Substitutions in a nanobody against the thioester hydrolase YciA

The starting design was a nanobody of 115 residues, modelled against one face of the bacterial acyl-CoA thioester hydrolase YciA. All structures and effects on binding described here were inferred by computation, and none was observed in an experiment.

Target sequence: MTTQDAPQGELVLRTLAMPADTNANGDIFGGWLMSQMDMGGAILAKEIAQGRVVTVRVDGMTFLRPVAVGDVVCCYARCVKRGNTSVSINIEVWVKKVSSEPIGQRYKATEALFIYVAVDNDGKPRPLPQA

Starting nanobody sequence: QVQLVESGGGLVQAGGSLRLSCAASGFTLGPPYMAWYRQAPGKEREWVAAIIAITGVTKYADSVKGRFTISRDNAKNTVYLQMNSLKPEDTAVYYCYVIDEDDYWGQGTQVTVSA

Here is the predicted structure of the unmutated complex.
Amino acid sequence: MTTQDAPQGELVLRTLAMPADTNANGDIFGGWLMSQMDMGGAILAKEIAQGRVVTVRVDGMTFLRPVAVGDVVCCYARCVKRGNTSVSINIEVWVKKVSSEPIGQRYKATEALFIYVAVDNDGKPRPLPQA
Amino acid sequence: QVQLVESGGGLVQAGGSLRLSCAASGFTLGPPYMAWYRQAPGKEREWVAAIIAITGVTKYADSVKGRFTISRDNAKNTVYLQMNSLKPEDTAVYYCYVIDEDDYWGQGTQVTVSA
Repeated sequence: MTTQDAPQGELVLRTLAMPADTNANGDIFGGWLMSQMDMGGAILAKEIAQGRVVTVRVDGMTFLRPVAVGDVVCCYARCVKRGNTSVSINIEVWVKKVSSEPIGQRYKATEALFIYVAVDNDGKPRPLPQA
Repeated sequence: QVQLVESGGGLVQAGGSLRLSCAASGFTLGPPYMAWYRQAPGKEREWVAAIIAITGVTKYADSVKGRFTISRDNAKNTVYLQMNSLKPEDTAVYYCYVIDEDDYWGQGTQVTVSA
């Protein structure tokens, strides 16, 4: 077993967590974080599919550590499988501390697998381009 | 192991109705993308309709809009195609199609619409 020191994948999205993204208790809302992950995964999936994709499944969502207001959320995406019409993208969320000590340190906050299907404008499945 | 079992095909007069079913098994949370295709003799397989499980979004080919309705029963992992106002041109083998990490095809069910 290894402790992960660095993110795996391509940095696809970097967002500052804001007070508007909190729940009633002042904590960053897990739903907001999931939306960042979905958007980040779709960026990579669209590049692979060379066109429109739709999110069809999220698997194995794990919230390892909380995200605080004012911290920077960094989504890293990695393609882990190509089907005929689908792309499986692993998303790691890493947080850079800018509100609490130690300033500048990073930690992994969340990880999940997102499945995207390549579609045409009618929503019809479309084969992925050849790799 | 994934299995797709279609049922509900048959012979019907023009103007009639049929309801096709596709029972999907082998999915932990149910199939995330489900669709119907059809293939008439001598023609290529044609997309008919699709439904995305998590959003309930449905899409239809122009040739069937307003006549066909795709739906799913989440508890049964089953997709349906309600076919109303059937025309002889709808005669085909209808295939269930599911996409997850891989895609899967059923064996098909025959629909025949007599004039």

Residues are numbered sequentially along each chain, without an antibody numbering scheme. The nanobody sat across several strands of the target and their neighbouring loops. P32 and Y33 of its CDR1 and I52 and I54 of its CDR2 gathered around target V56. Binder Y33 also touched target P125 and made a hydrogen bond to the backbone of G123, while framework residue W47 rested against target D122 and K124.

In CDR3, Y97 lay against target P125, and I99 against V117 and P125. An acidic stretch followed: binder D100 and E101 formed salt bridges with target R57 and backbone hydrogen bonds to S86, D102 paired with target K81, and D103 hydrogen-bonded to target N84. Each candidate below carried one substitution and was compared with the reference, the best design up to that point, which was initially the starting design.

1. With D to E at position 102 in CDR3, the candidate was predicted to rank alongside the reference as a binder. D102 had formed a salt bridge with target K81. Glutamate, one methylene longer, kept that bridge and also lay against the lysine, while binder D103 gained a hydrogen bond to target T85. A flexible lysine can probably meet a carboxylate at either length. The reference was unchanged.

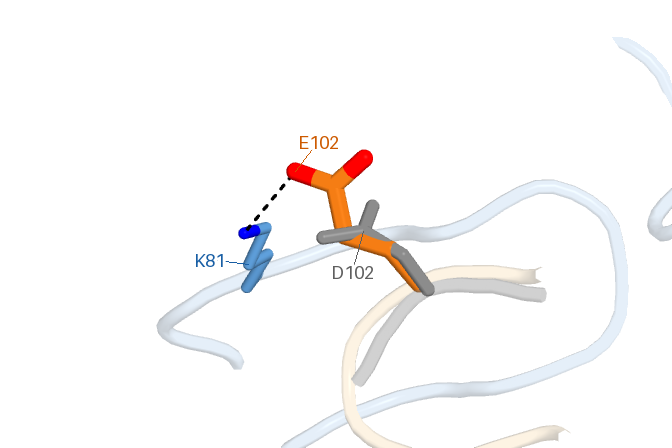
D to E at position 102 beside target K81, with the old side chain in gray, the new one in orange and the target in blue. These views use one predicted model apiece and draw its polar contacts as dashes; the discussion ignores those that don't recur across predictions.

2. For K to R at position 59 in CDR2, the predicted outcome was no change in affinity. K59 had only grazed target D122 and G123. The arginine brought its positive charge close to that of target R52, a pairing that would tend to repel, although no net cost emerged. Lysine was retained.

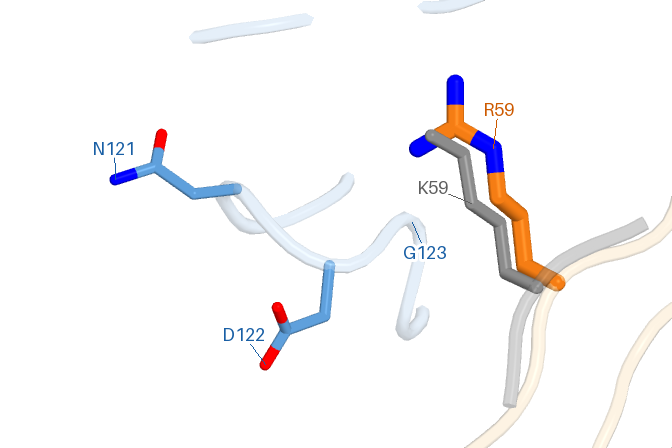
K to R at position 59, with target N121, D122 and G123.

3. Changing I to V at position 52 in CDR2 had a favorable predicted effect on complex formation. I52 had contacted target V54 and V56, whereas the smaller valine reached only V56. Its neighbours made new contacts, however: binder Y33 with target V117, W47 with G123, and I54 with T55. Removing one carbon may have let the surrounding surface settle closer, a reminder to judge a substitution by the whole interface. This candidate became the reference.

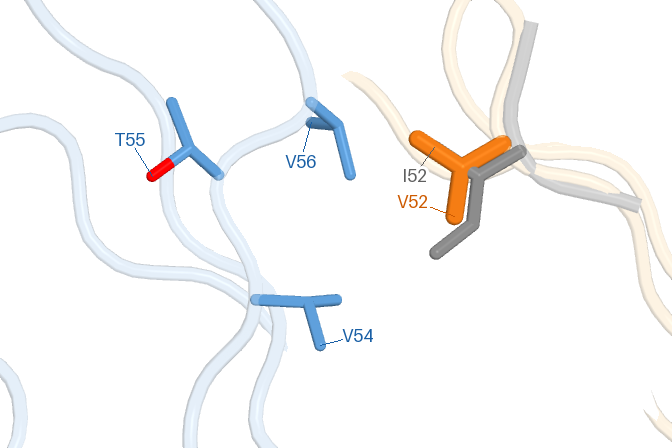
I to V at position 52, with target V54, T55 and V56.

4. By the model's reckoning, Y to E at position 97 in CDR3 gave a weaker binder than the reference. The tyrosine had rested on target P125, which the glutamate scarcely reached. Binder I54 also lost its contact with target T55, though D103 gained a hydrogen bond to T85. A carboxylate is a poor partner for a proline ring, and more negative charge beside an already acidic loop may have been unfavorable. Tyrosine stayed.

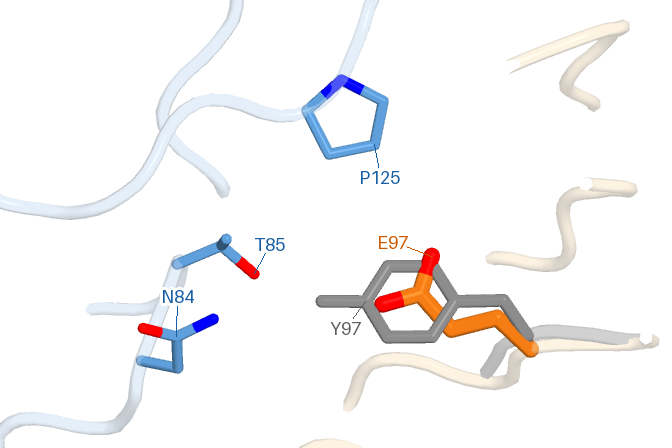
Y to E at position 97, with target N84, T85 and P125.

5. In the predictions, Y to F at position 33 in CDR1 appeared to boost binding. Both rings lay against target V56, V117 and P125, but phenylalanine lacked the hydroxyl that had bonded to the backbone of G123. The contact between binder I54 and target T55 disappeared too, so the gain was not evident from the contacts alone. Burying a hydroxyl among nonpolar residues may have cost more than its hydrogen bond returned. F33 joined V52 in the new reference.

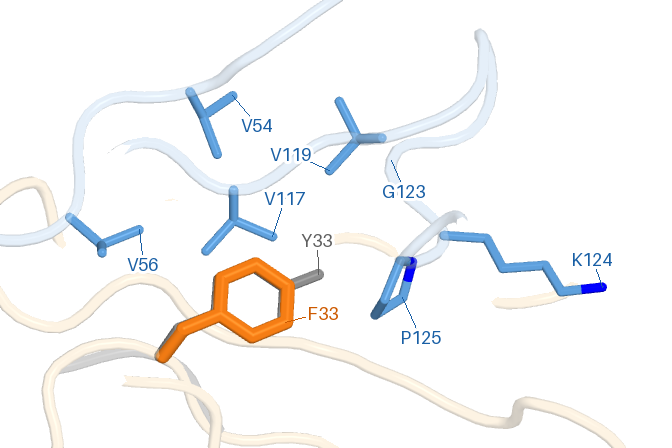
Y to F at position 33, with target V54, V56, V117, V119 and G123 to P125.

6. With D to N at position 100 in CDR3, the candidate was predicted to bind less well than the reference. Asparagine resembles aspartate in shape but has no charge. The backbone hydrogen bond to target S86 survived, while the salt bridge with target R57 became an ordinary hydrogen bond, and binder E101 lost its own bridge to that arginine. The charge at position 100 therefore seemed to matter, perhaps also by positioning R57 for the next residue. D100 was kept.

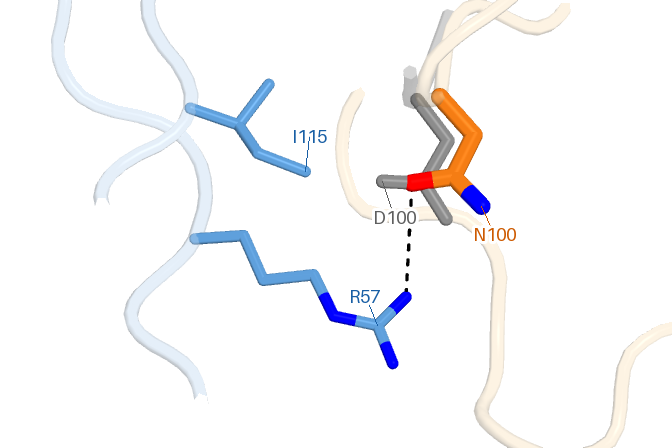
D to N at position 100, with target R57 and I115.

7. For D to G at position 100, the prediction was a large loss of affinity. The backbone still bonded to target S86, but neither position 100 nor E101 now formed a salt bridge with R57. A new hydrogen bond from the backbone of binder G30 to that arginine did not make up for it. Glycine could not offer even the side-chain hydrogen bond that asparagine had made, and it may also have loosened the loop. The reference stood.

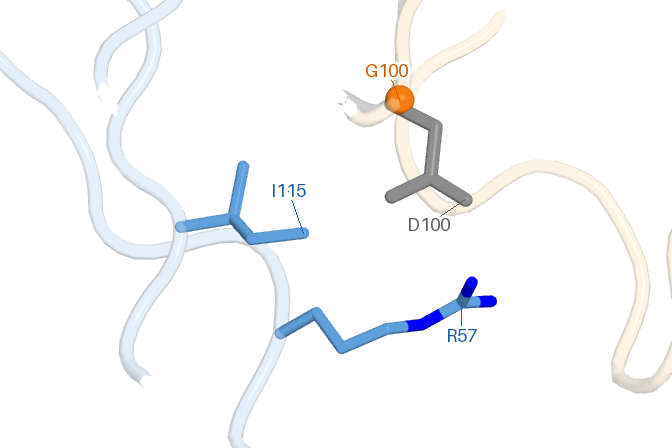
D to G at position 100, with target R57 and I115.

8. Introducing K to R at position 59, now alongside V52 and F33, made no appreciable difference to modelled complex formation. The lysine had lain against target G123. Arginine contacted both D122 and G123 and hydrogen-bonded to the backbone of D122, but it again approached the like charge of target R52. Binder Y97 also lost a hydrogen bond to target T85 that it made in this reference. Gains and costs may have cancelled, and the substitution was not carried forward.

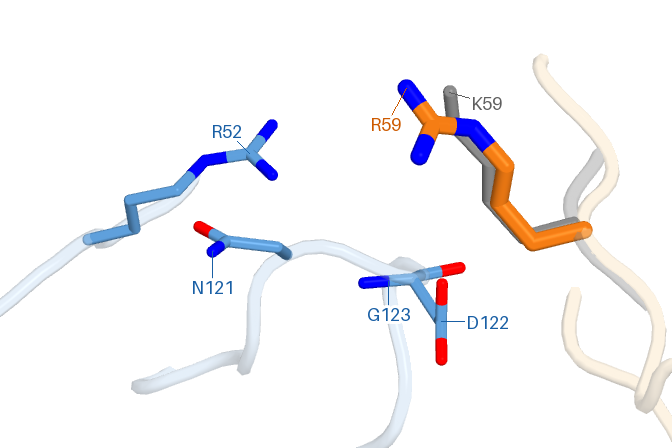
K to R at position 59, with target R52, N121, D122 and G123.

9. The model judged D to E at position 102, on this same reference, to give an about equally good binder. The salt bridge with target K81 persisted, and binder E101 formed one with K81 as well. Target T85 exchanged hydrogen-bond partners, losing binder Y97 and gaining D103. These polar contacts seemed able to rearrange with little net effect, so D102 remained.

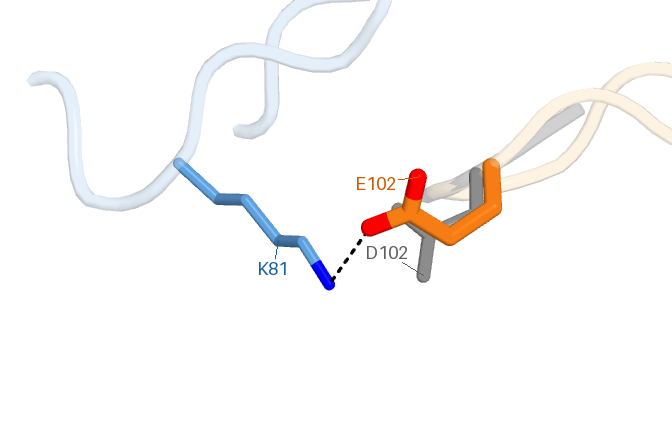
D to E at position 102, with target K81.

10. Substituting Y to K at position 97 appeared to be neutral for predicted binding. The tyrosine's hydrogen bond to target T85 and its contact with P125 were both lost, and lysine only brushed T85. Binder I99 and D103 came to rest against T85, with D103 also hydrogen-bonding to it. The ring was thus replaceable, which suggested that the earlier cost of glutamate had owed more to its negative charge than to the missing tyrosine. The reference kept Y97.

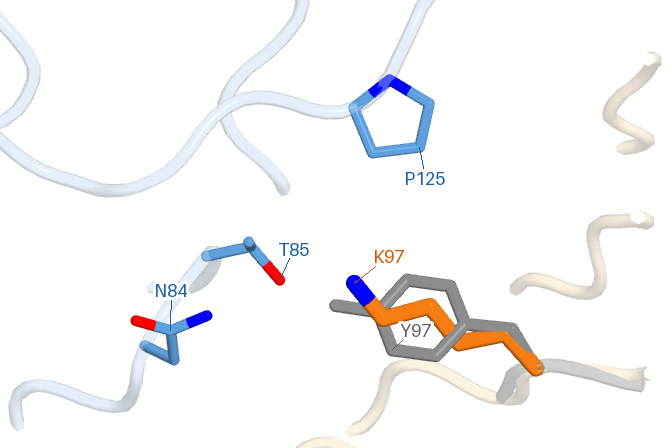
Y to K at position 97, with target N84, T85 and P125.

11. With I to T at position 54 in CDR2, the candidate was expected to fall below the reference as a binder. Isoleucine had sat against target V56, but threonine hardly made contact. Both side chains branch at the beta carbon, yet threonine is shorter and polar, so it probably covered the nonpolar valine less well. I54 was retained.

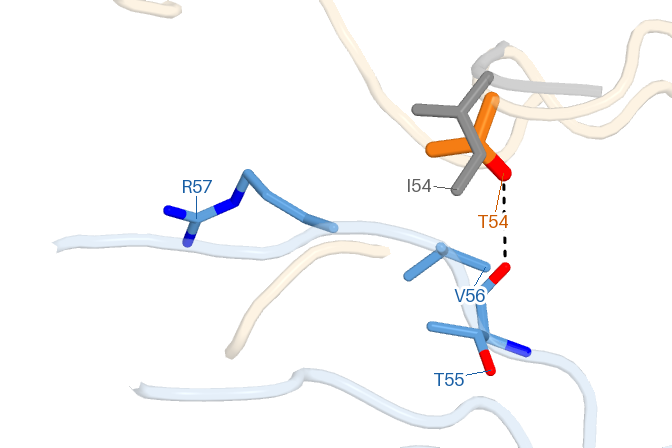
I to T at position 54, with target T55, V56 and R57.

12. For I to M at position 99 in CDR3, the predicted result was a steep drop in affinity. I99 had fitted against target V117 and P125. The methionine candidate could not be placed on the target with confidence, so its contacts were unknown. One possibility was that the longer side chain needed more room than this spot offered. The reference was unchanged.

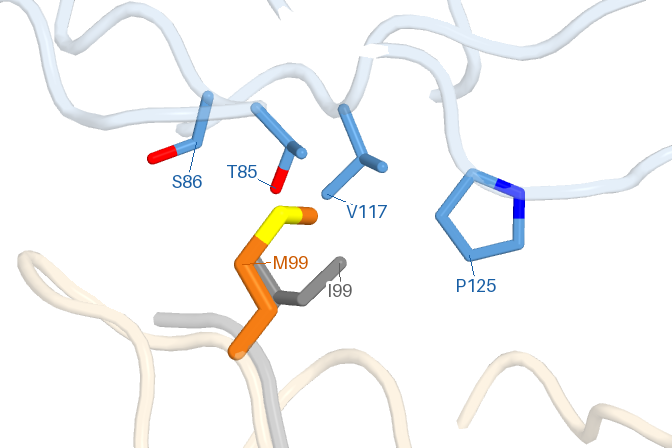
I to M at position 99, laid onto the earlier design's pose, with target T85, S86, V117 and P125.

13. Changing I to S at position 99 brought a computed gain in complex formation. Serine kept the contact with target V117, gave up the one with P125, and added a hydrogen bond to T85. Meanwhile binder F33 reached target V119, and framework Y37 came against P125. The small side chain may have both supplied a polar partner for T85 and allowed the aromatic residues to close in. The new reference carried F33, V52 and S99.

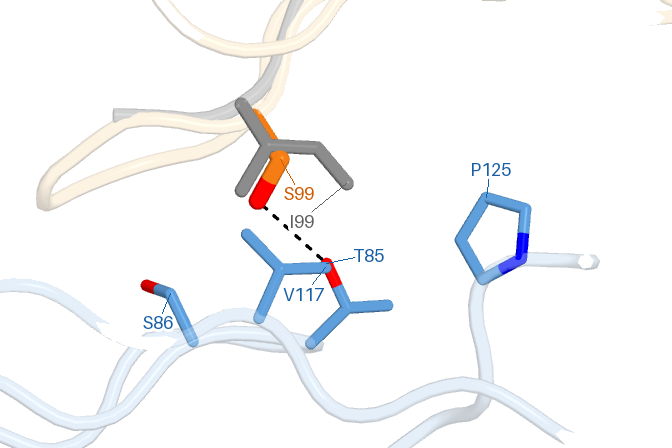
I to S at position 99, with target T85, S86, V117 and P125.

14. By the model's estimate, D to W at position 100 made a far weaker binder than the reference. Aspartate had provided its salt bridge to target R57 and its backbone bond to S86, whereas no reliable arrangement of the complex emerged with tryptophan. Like asparagine and glycine, tryptophan removed the negative charge, and its bulk may have added to the problem. D100 stayed.

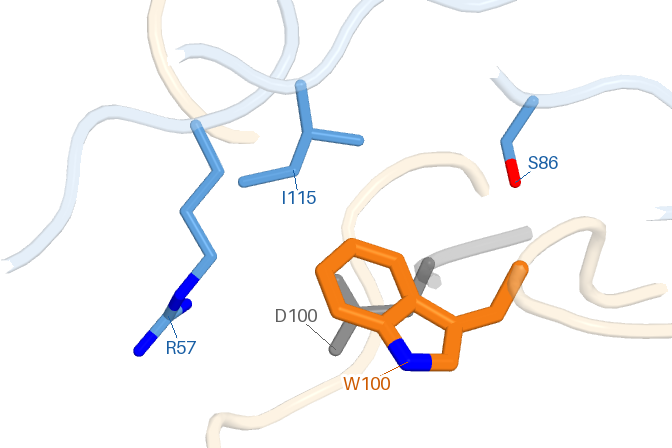
D to W at position 100, with target R57, S86 and I115.

15. In the calculations, restoring F to Y at position 33 appeared to compromise binding severely. F33 had by now been touching target V54, V56, V117, V119 and P125. Tyrosine recovered the hydrogen bond to the backbone of G123 but lost V54 and V119. Binder Y37 also came away from target P125, and W47 from G123 and P125. The hydroxyl seemed to obstruct the closer fit reached with S99, in agreement with the earlier preference for phenylalanine, which was kept.

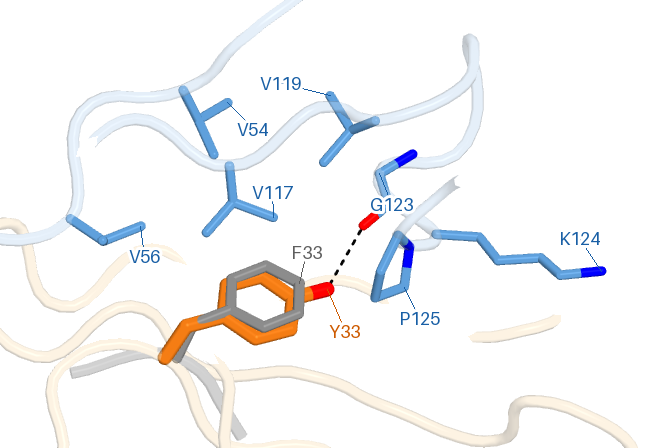
F to Y at position 33, with target V54, V56, V117, V119 and G123 to P125.

16. With F to L at position 33, the candidate was predicted to rank far below the reference as a binder. Its placement was too uncertain for contacts to be assigned. Leucine is nonpolar but smaller than phenylalanine and lacks a flat ring, so it may have failed to span the target's valines and P125. Hydrophobicity alone did not seem sufficient, and F33 remained.

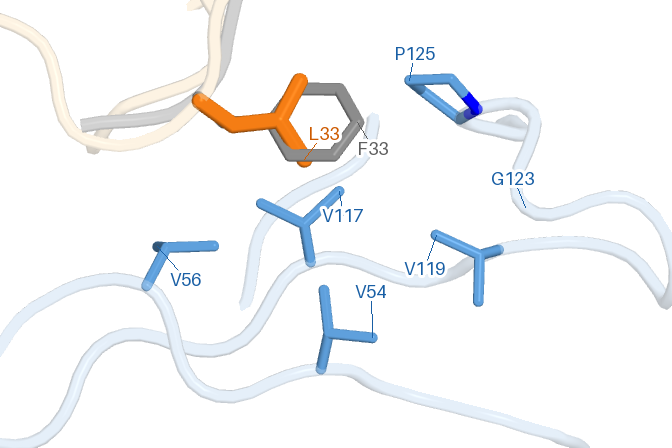
F to L at position 33, with target V54, V56, V117, V119, G123 and P125.

17. For S to L at position 99, the expected outcome was a large loss of affinity. Leucine could not reproduce serine's side-chain hydrogen bond to target T85, and the model found no dependable way to seat this candidate. Together with the methionine result, this suggested a cramped site beside target V117 that suited serine, tolerated isoleucine and disfavored side chains with more bulk farther from the backbone. S99 was retained.

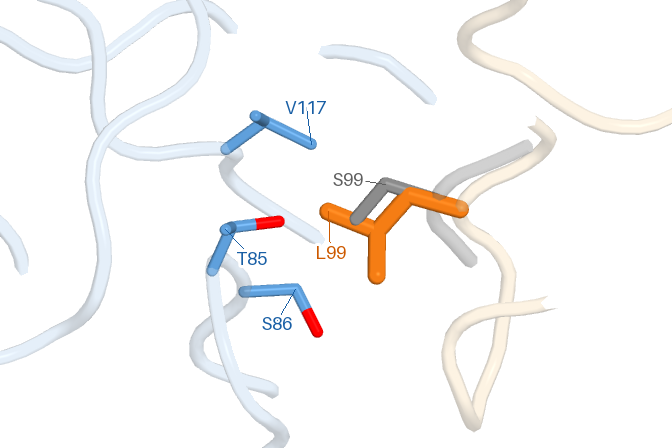
S to L at position 99, laid onto the earlier design's pose, with target T85, S86 and V117.

18. Replacing the acid at position 102, D to Y, had a strongly unfavorable predicted effect on complex formation. Tyrosine could not form the salt bridge that aspartate had made with target K81, and the modelled complex was too uncertain to interpret. Since glutamate had been tolerated, the position probably needed a negative charge, although the ring's bulk could also have been responsible. The reference was kept.

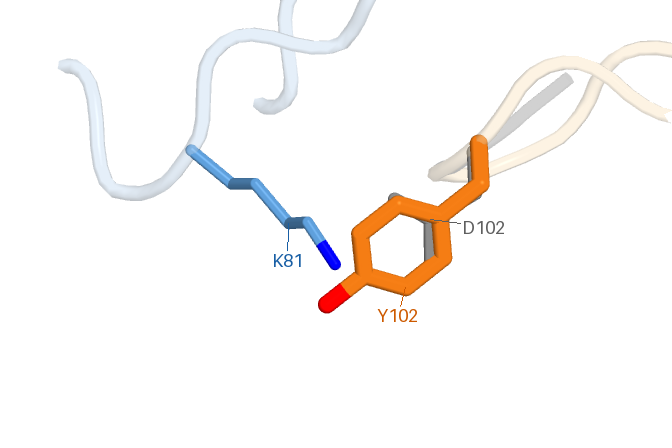
D to Y at position 102, laid onto the earlier design's pose, with target K81.

The best design overall was candidate 13, which combined I to V at position 52, Y to F at position 33 and I to S at position 99. It was predicted to bind far better than the starting design, and its interface was modelled with confidence.

Final nanobody sequence: QVQLVESGGGLVQAGGSLRLSCAASGFTLGPPFMAWYRQAPGKEREWVAAIVAITGVTKYADSVKGRFTISRDNAKNTVYLQMNSLKPEDTAVYYCYVSDEDDYWGQGTQVTVSA

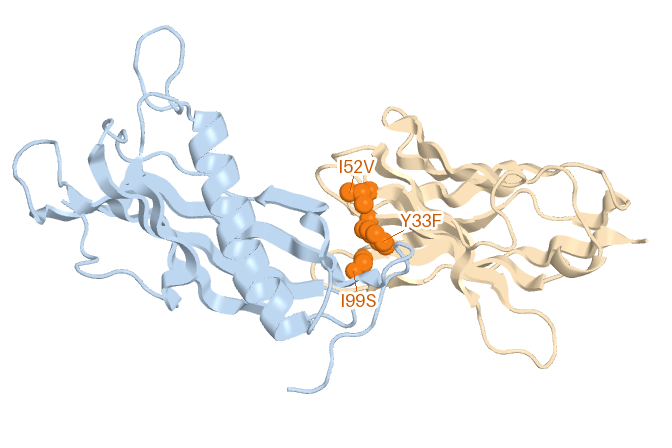
The whole final complex, with the target in pale blue, the binder in pale orange and the side chains that differ from the start as orange spheres.

On the nonpolar patch formed by target V54, V56, V117, V119 and P125, the predictions favored a close fit over sheer size. Binder position 33 did best with phenylalanine, and both tyrosine and leucine were poorer choices. Valine was preferred to isoleucine at 52, while 54 did better with isoleucine than with the shorter, polar threonine. Position 99 favored a small serine that bonded to target T85, with methionine and leucine to be avoided. Binder P32, Y37 and W47 completed this surface, though they were not varied.

Along the charged edge, the predictions favored acidic partners for target R57 and K81: aspartate at binder position 100, supported by E101, and either aspartate or glutamate at 102. Every uncharged replacement tried at 100 or 102 lowered predicted binding. Position 59 accepted lysine or arginine, and position 97 accepted tyrosine or lysine but disfavored glutamate. Overall, the modelled target preferred a snug nonpolar centre built around F33, little bulk at position 99, and intact salt bridges from CDR3.